Student: The target is a MORN repeat variant from Flavobacterium.

Target sequence: MNFSKFLFVIIIINLLGCKSKTNQIKDHQREGKWVSIDTLDYIYITKGKYHKGIEVGTWRHYYNQKMIKKEKYHKGSSYIKYYYPNGKIIKRGHTKSDSNEIEDHWYYYGKWYFYNEKGKLDSIKTYKKESVTDSVKAPQ

Starting binder: MPRELTLAELAALIVVADAKRRPRPGEPPPPFDSFEAFVAYARANGYPDEDELRRAWEALRRRR

A model of the two together, with the target as the first chain:
Amino acid sequence: MNFSKFLFVIIIINLLGCKSKTNQIKDHQREGKWVSIDTLDYIYITKGKYHKGIEVGTWRHYYNQKMIKKEKYHKGSSYIKYYYPNGKIIKRGHTKSDSNEIEDHWYYYGKWYFYNEKGKLDSIKTYKKESVTDSVKAPQ
Amino acid sequence: MPRELTLAELAALIVVADAKRRPRPGEPPPPFDSFEAFVAYARANGYPDEDELRRAWEALRRRR
Repeated sequence: MNFSKFLFVIIIINLLGCKSKTNQIKDHQREGKWVSIDTLDYIYITKGKYHKGIEVGTWRHYYNQKMIKKEKYHKGSSYIKYYYPNGKIIKRGHTKSDSNEIEDHWYYYGKWYFYNEKGKLDSIKTYKKESVTDSVKAPQ
Repeated sequence: MPRELTLAELAALIVVADAKRRPRPGEPPPPFDSFEAFVAYARANGYPDEDELRRAWEALRRRR
């Protein structure tokens, strides 16, 4: 098995002492605080929390210490914001899950708002299970 | 310090990270060896726009 450079770091770091409260496996499922680090091509950090293998609460993704994605999970849905490196929102909207015990599957649903780098609304797209049902460009 | 990423490059990195968090049975894990594998993971993690995914895939390939 060829180690992916993205997977190598997580498990080893969190077996030690007080930091052992992160990246835990309980009953063969991810549980509690979770930190994922990729240090080979870029420094990409994902932080959040699991309960019985399911993401709960707020998850944050960082590229070079800048937050680029934030997810808020609630009962099979999430609210997601993506950010430009300058801190302004790229797009935001909801996802829903129809995941099962075998695999995860999430899709955009409802209105998604897309912004330019100046923070101005650029367009709104309405989704129904990965299909765009309406798309409107914002006035310039 | 790594250089600033384009939006396509950033999208590609996010798709890779999401795929590693949510592996798919029977699909190759990252790094992806085809556009089809990349798209399968991206769509399973909610990324719907084919034009954006193609741009992200081309950006990912150029980093190699």

Tutor: Every structure and outcome here is a computed prediction, plausible but unconfirmed by measurement.

Student: With the starting binder as the baseline, what comes of leucine in place of Lys20, glycine in place of Ala44 and lysine in place of Arg64?

Tutor: The variant scores far below the baseline and has no reliable pose. Of the original residues, only Ala44 makes a firm contact, a backbone hydrogen bond with target Trp106. Glycine may loosen that part of helix 2, though its effect isn't isolated.

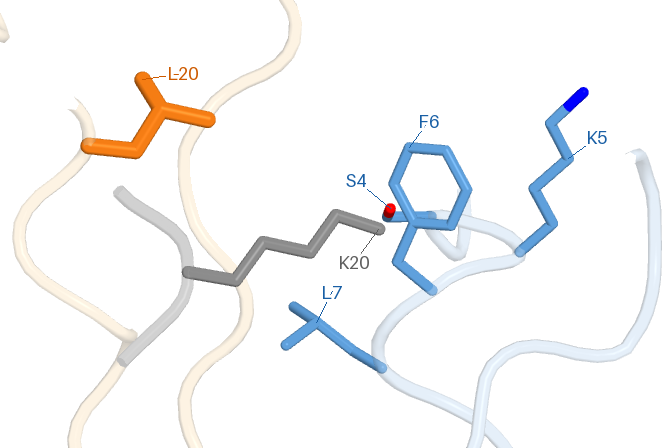
Leucine (orange) in place of Lys20 (gray), overlaid on the earlier pose, with target Ser4, Lys5, Phe6 and Leu7 in blue. Only one of the repeated predictions is pictured each time, with dashes for its possible hydrogen bonds; the description keeps to bonds found in a majority of the models.

Student: What about leucine in place of Ala17, tyrosine in place of Asp18 and histidine in place of Arg21?

Tutor: This scores far below the baseline, with no dependable placement. In the baseline's helix 1, Ala17 rests on target Tyr44, Asp18 pairs with target Lys69, and Arg21 with target Glu55 and Glu71. Losing those salt bridges is a plausible cause.

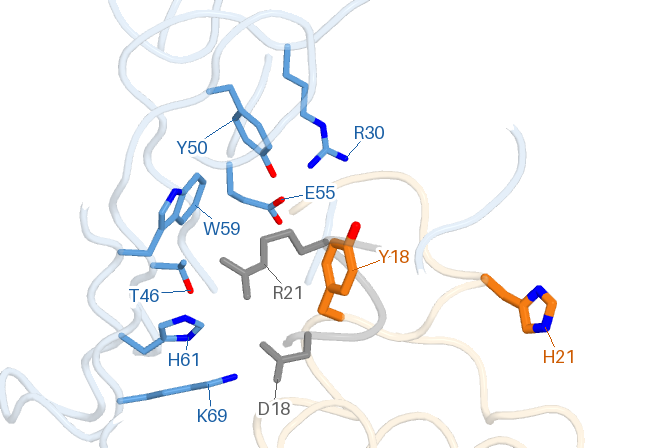
Histidine in place of Arg21 and tyrosine in place of Asp18, overlaid on the earlier pose, with target Glu55 and Lys69.

Student: And valine in place of Ile14 with glutamine in place of Arg21?

Tutor: That scores far below the baseline, and its pose is uncertain. Ile14 nestles among target Tyr44, Ile68, Lys69 and Tyr82. Valine offers less filling and glutamine lacks arginine's charge, so either could matter.

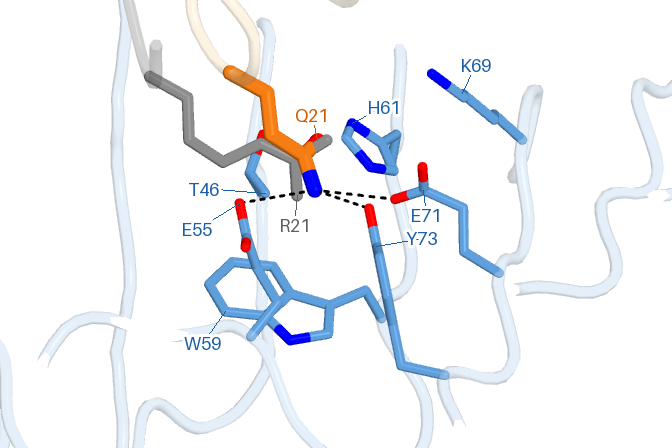
Glutamine in place of Arg21, with target Glu55, Trp59 and Glu71.

Student: How about alanine in place of Leu13, histidine in place of Asn45 and glutamate in place of Ala59?

Tutor: Together they score below the baseline. Ala13 keeps target Tyr44 and Tyr63 but loses Tyr42, while His45 only grazes the target. Glu59, in helix 3, approaches target Asp41, where like charges may repel.

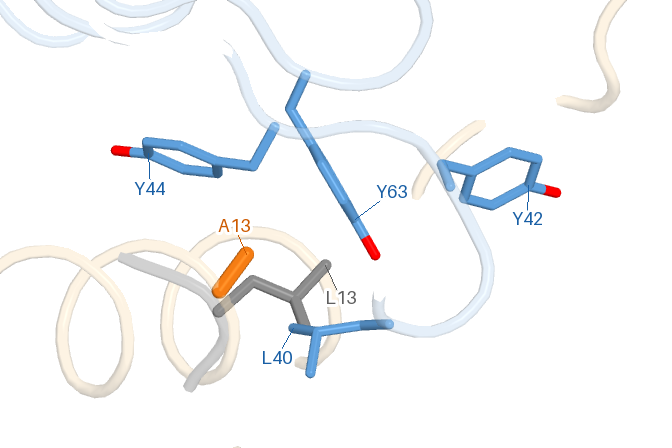
Alanine in place of Leu13, with target Tyr42, Tyr44 and Tyr63.

Student: Glycine in place of Asp18 and methionine in place of Arg21?

Tutor: The pair scores far below the baseline, without a convincing pose. Neither residue can form the original salt bridges, and glycine may also destabilize helix 1.

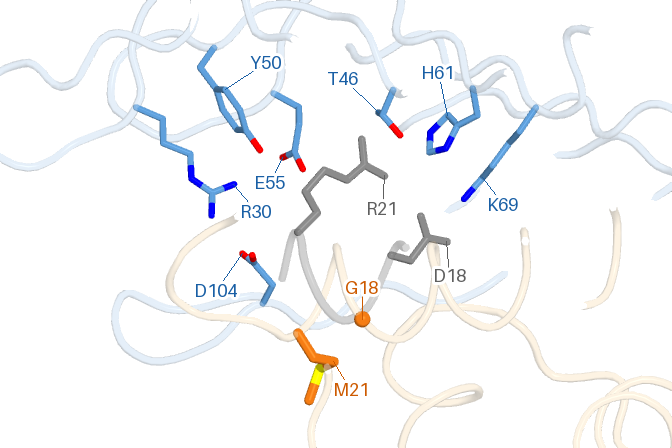
Methionine in place of Arg21 and glycine in place of Asp18, overlaid on the earlier pose, with target Glu55 and Lys69.

Student: What of phenylalanine in place of Glu4 and tyrosine in place of Ala17?

Tutor: It scores below the baseline. Phe4 settles on target Pro85 and Tyr17 hydrogen-bonds to target Asp38, but binder Ile14 loses target Tyr44. The bulky ring at 17 may crowd it out.

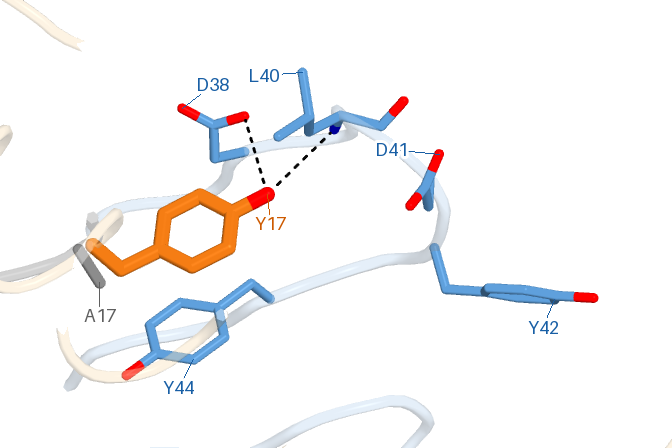
Tyrosine in place of Ala17, with target Asp38 and Tyr44.

Student: And glycine in place of Arg3 with isoleucine in place of Leu5?

Tutor: This scores about level with the baseline, which stays. Arg3 only brushes target Tyr63, so little is lost, and Ile5 leans on that ring as leucine does.

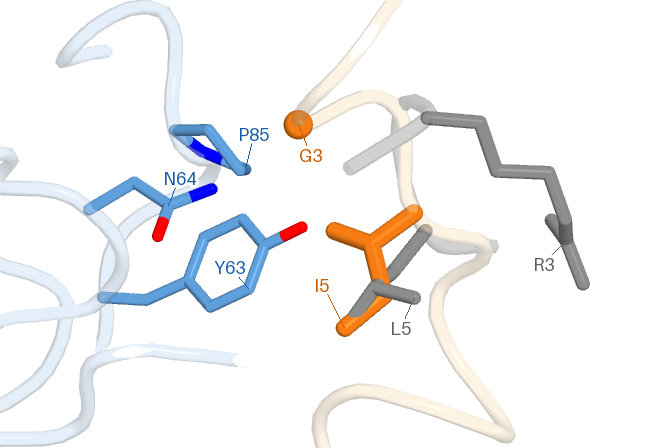
Isoleucine in place of Leu5 and glycine in place of Arg3, with target Tyr63 and Asn64.

Student: Tryptophan in place of Arg3, valine in place of Leu13 and leucine in place of Arg22?

Tutor: The variant scores far below the baseline and cannot be placed reliably. Leucine cannot reproduce Arg22's salt bridge to target Glu55 or hydrogen bond to target Tyr73. Valine, which suits helices poorly, may add to the cost.

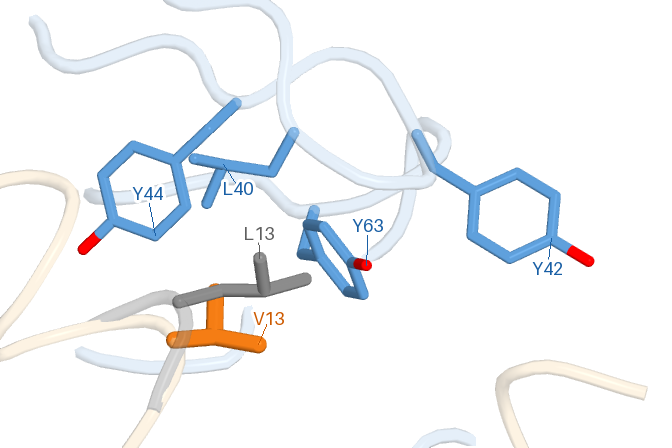
Valine in place of Leu13, with target Tyr42, Tyr44 and Tyr63.

Student: What about tyrosine in place of Asp18 and tryptophan in place of Pro48?

Tutor: That scores far below the baseline, with no trustworthy pose. Tyrosine removes the charge facing target Lys69, and tryptophan may not fit where the loop's compact proline meets target Tyr108, Tyr127 and Glu130.

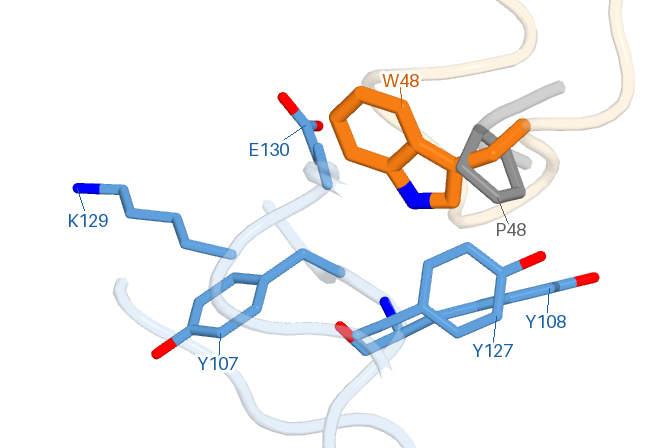
Tryptophan in place of Pro48, overlaid on the earlier pose, with target Tyr108, Tyr127 and Glu130.

Student: Alanine in place of Leu7 and phenylalanine in place of Leu13?

Tutor: These score below the baseline. Ala7 gives up most of leucine's packing against target Tyr84 and Ile90, and Phe13 leaves the target's three tyrosines for Leu40 and Asp41. Both plausibly worsen the hydrophobic fit.

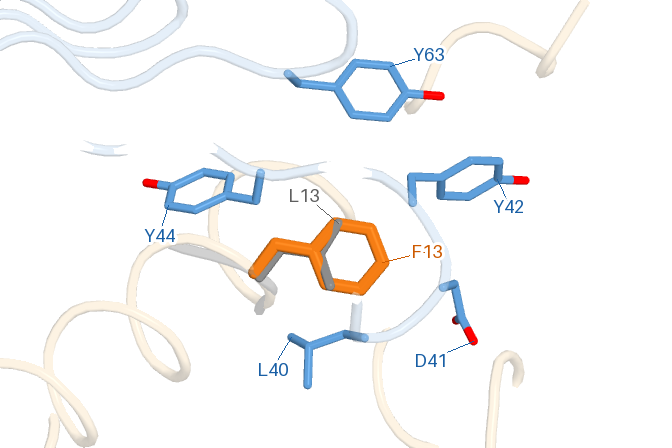
Phenylalanine in place of Leu13, with target Leu40, Asp41 and Tyr42.

Student: How about isoleucine in place of Leu10, alanine in place of Leu13 and alanine in place of Gly46?

Tutor: This scores above the baseline, so all three carry forward. Ile10 keeps target Ile68 and adds Pro85. Ala13 loses target Tyr42, which binder Leu5 picks up. Ala46 retains the loop's backbone hydrogen bond with target Trp106 and now lies against Thr95, Trp106, Tyr107 and Tyr108. Its methyl group may fill a gap, but no replacement can be credited alone.

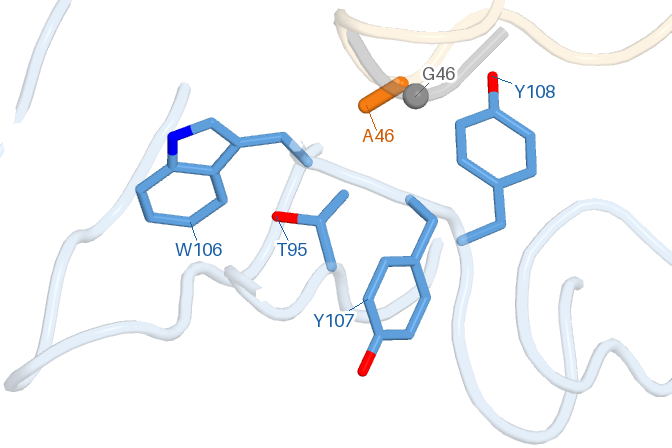
Alanine in place of Gly46, with target Thr95, Trp106, Tyr107 and Tyr108.

Student: And methionine in place of Leu7, valine in place of Ala44 and glutamate in place of Tyr47?

Tutor: It scores below the new baseline, and the pose shifts. Met7 loses target Ile90, Val44 the backbone bond to target Trp106, and Glu47 the packing on target Tyr82. Binder Ile10 and Ile14 also leave target Ile68, so the cause is hard to localize.

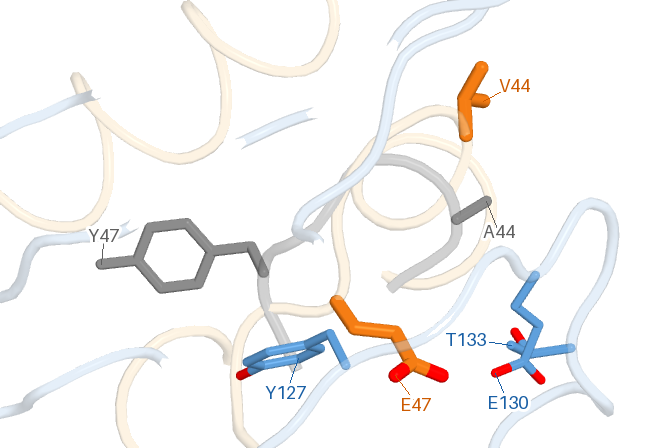
Glutamate in place of Tyr47 and valine in place of Ala44, with the old binder overlaid on the new pose and target Tyr127 and Glu130 shown.

Student: Lysine in place of Arg22 and threonine in place of Glu52?

Tutor: The pair scores far below the baseline, lacking a credible pose. Threonine cannot supply Glu52's salt bridge to target Lys91. Lysine keeps Arg22's charge but may miss its contacts with target Tyr73 and Trp106.

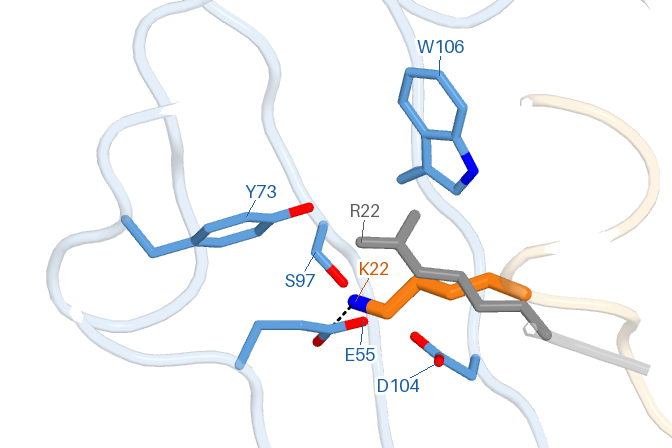
Lysine in place of Arg22, with target Glu55, Tyr73 and Trp106.

Student: What about lysine in place of Arg22 with arginine in place of Ala44?

Tutor: That scores above the baseline and replaces it. Arg44 keeps the backbone bond to target Trp106, lies against His105 and forms a salt bridge with Glu103. Lys22 holds only target Glu55, while binder Arg21 gains target Ser36 and Tyr50. Since lysine is tolerated here, threonine is the likelier culprit in the previous variant.

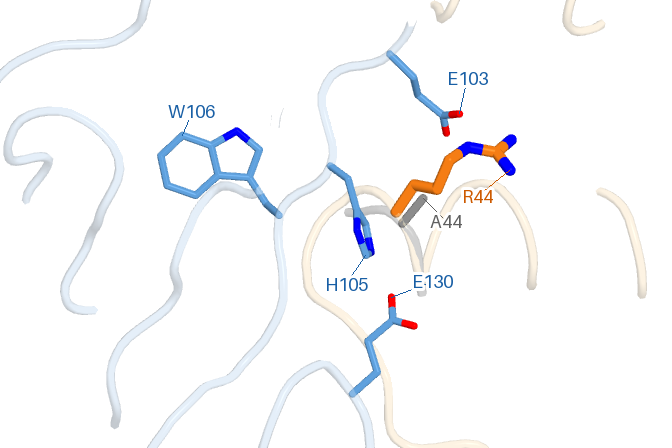
Arginine in place of Ala44, with target Glu103, His105 and Trp106.

Student: Glutamate in place of Arg21, isoleucine in place of Arg44 and alanine in place of Arg63?

Tutor: Together they score far below the baseline. Glu21 pairs with target Arg30, but the arginines' salt bridges to target Glu55, Glu103 and Asp41 vanish, as does position 44's backbone bond. One new pairing apparently cannot compensate.

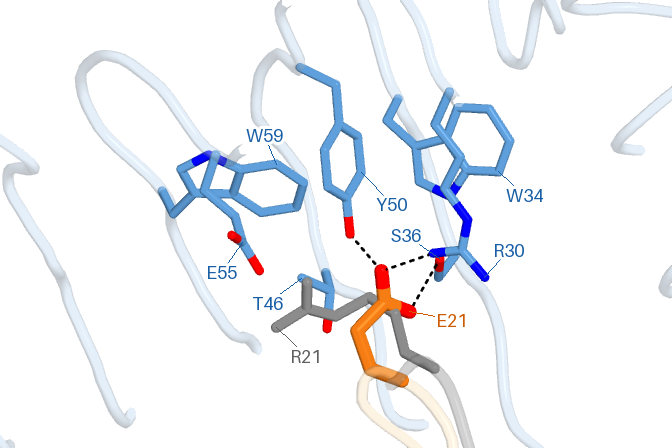
Glutamate in place of Arg21, with target Arg30, Ser36, Tyr50 and Glu55.

Student: And histidine in place of Asn45 with tyrosine in place of Glu50?

Tutor: This scores roughly even with the baseline and isn't kept. His45 gains contact with target Asp104, the new tyrosine finds no steady partner, and binder Asp18 loses its bridge to target Lys69. Gains and losses may cancel.

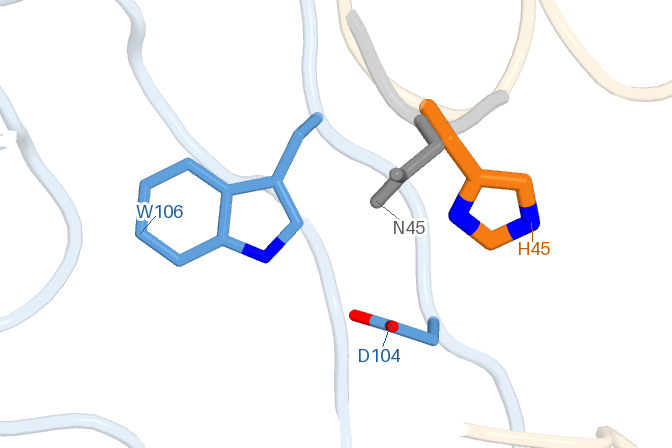
Histidine in place of Asn45, with target Asp104 and Trp106.

Student: How about glutamine in place of Arg21 and methionine in place of Arg44?

Tutor: The variant scores far below the baseline. Backbone hydrogen bonds to target Arg30 and Trp106 survive, but these positions lose their salt bridges to target Glu55 and Glu103. That suggests long neutral side chains are not enough.

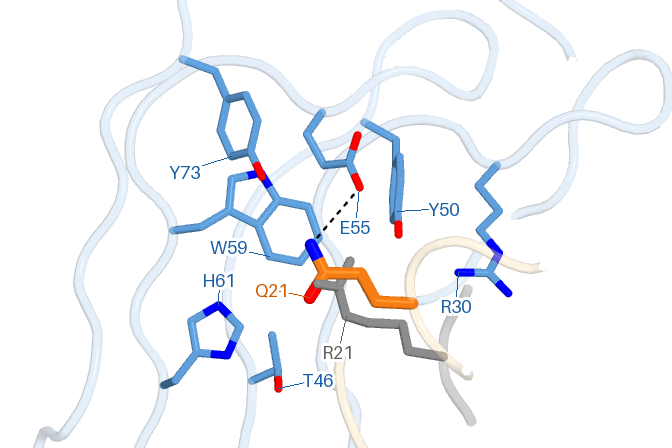
Glutamine in place of Arg21, with target Arg30, Glu55 and Trp59.

Student: Leucine in place of Ala13 and serine in place of Arg63?

Tutor: It scores far below the baseline. Leu13 regains target Tyr42, but Ser63 loses the salt bridge to target Asp41, and binder Arg21 slips from target Ser36, Thr46 and Tyr50. Either replacement could be responsible.

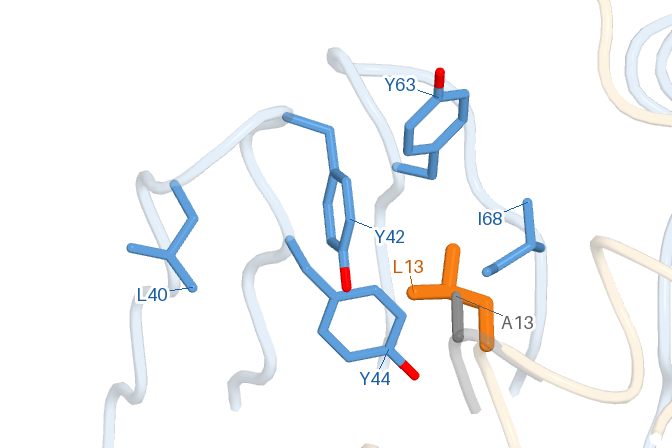
Leucine in place of Ala13, with target Tyr42, Tyr44 and Tyr63.

Student: Which design is best overall?

Tutor: The one carrying Ile10, Ala13, Lys22, Arg44 and Ala46. It scores far above the start, with a confidently predicted interface.

Final binder: MPRELTLAEIAAAIVVADAKRKPRPGEPPPPFDSFEAFVAYARRNAYPDEDELRRAWEALRRRR

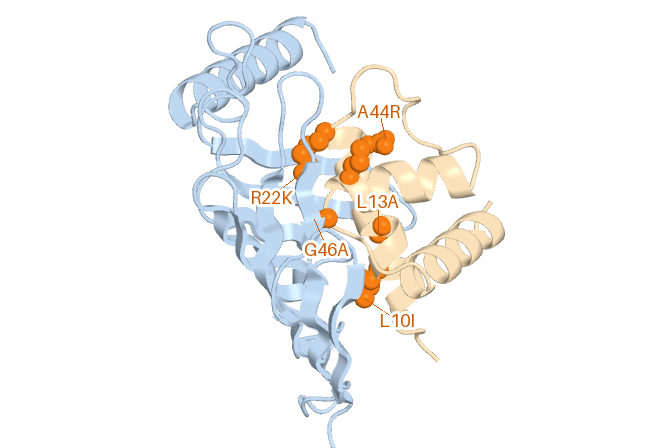
The final complex, with the target pale blue, the binder pale orange and side chains that differ from the start as orange spheres.

Student: What does this target want from a binder?

Tutor: The predictions favor aliphatic side chains at binder positions 5, 7, 10 and 14 against the target's tyrosine-rich strands, with small alanines at 13 and 17. They also favor backbone hydrogen bonds from positions 44 and 46 to target Trp106, with binder Ala46, Tyr47 and Pro48 packing alongside.

Around this, they favor complementary charges: binder Arg21 and Lys22 for target Glu55, Arg44 for target Glu103, Arg63 for target Asp41, and Asp18 and Glu52 for target Lys69 and Lys91.

Above all, they argue against replacing Arg21, since every such variant scores far below its baseline. They also discourage aromatic rings at 13, 17, 18 and 48, and glycine, valine or isoleucine at 44. Because the replacements come in groups, each single-position preference remains an inference.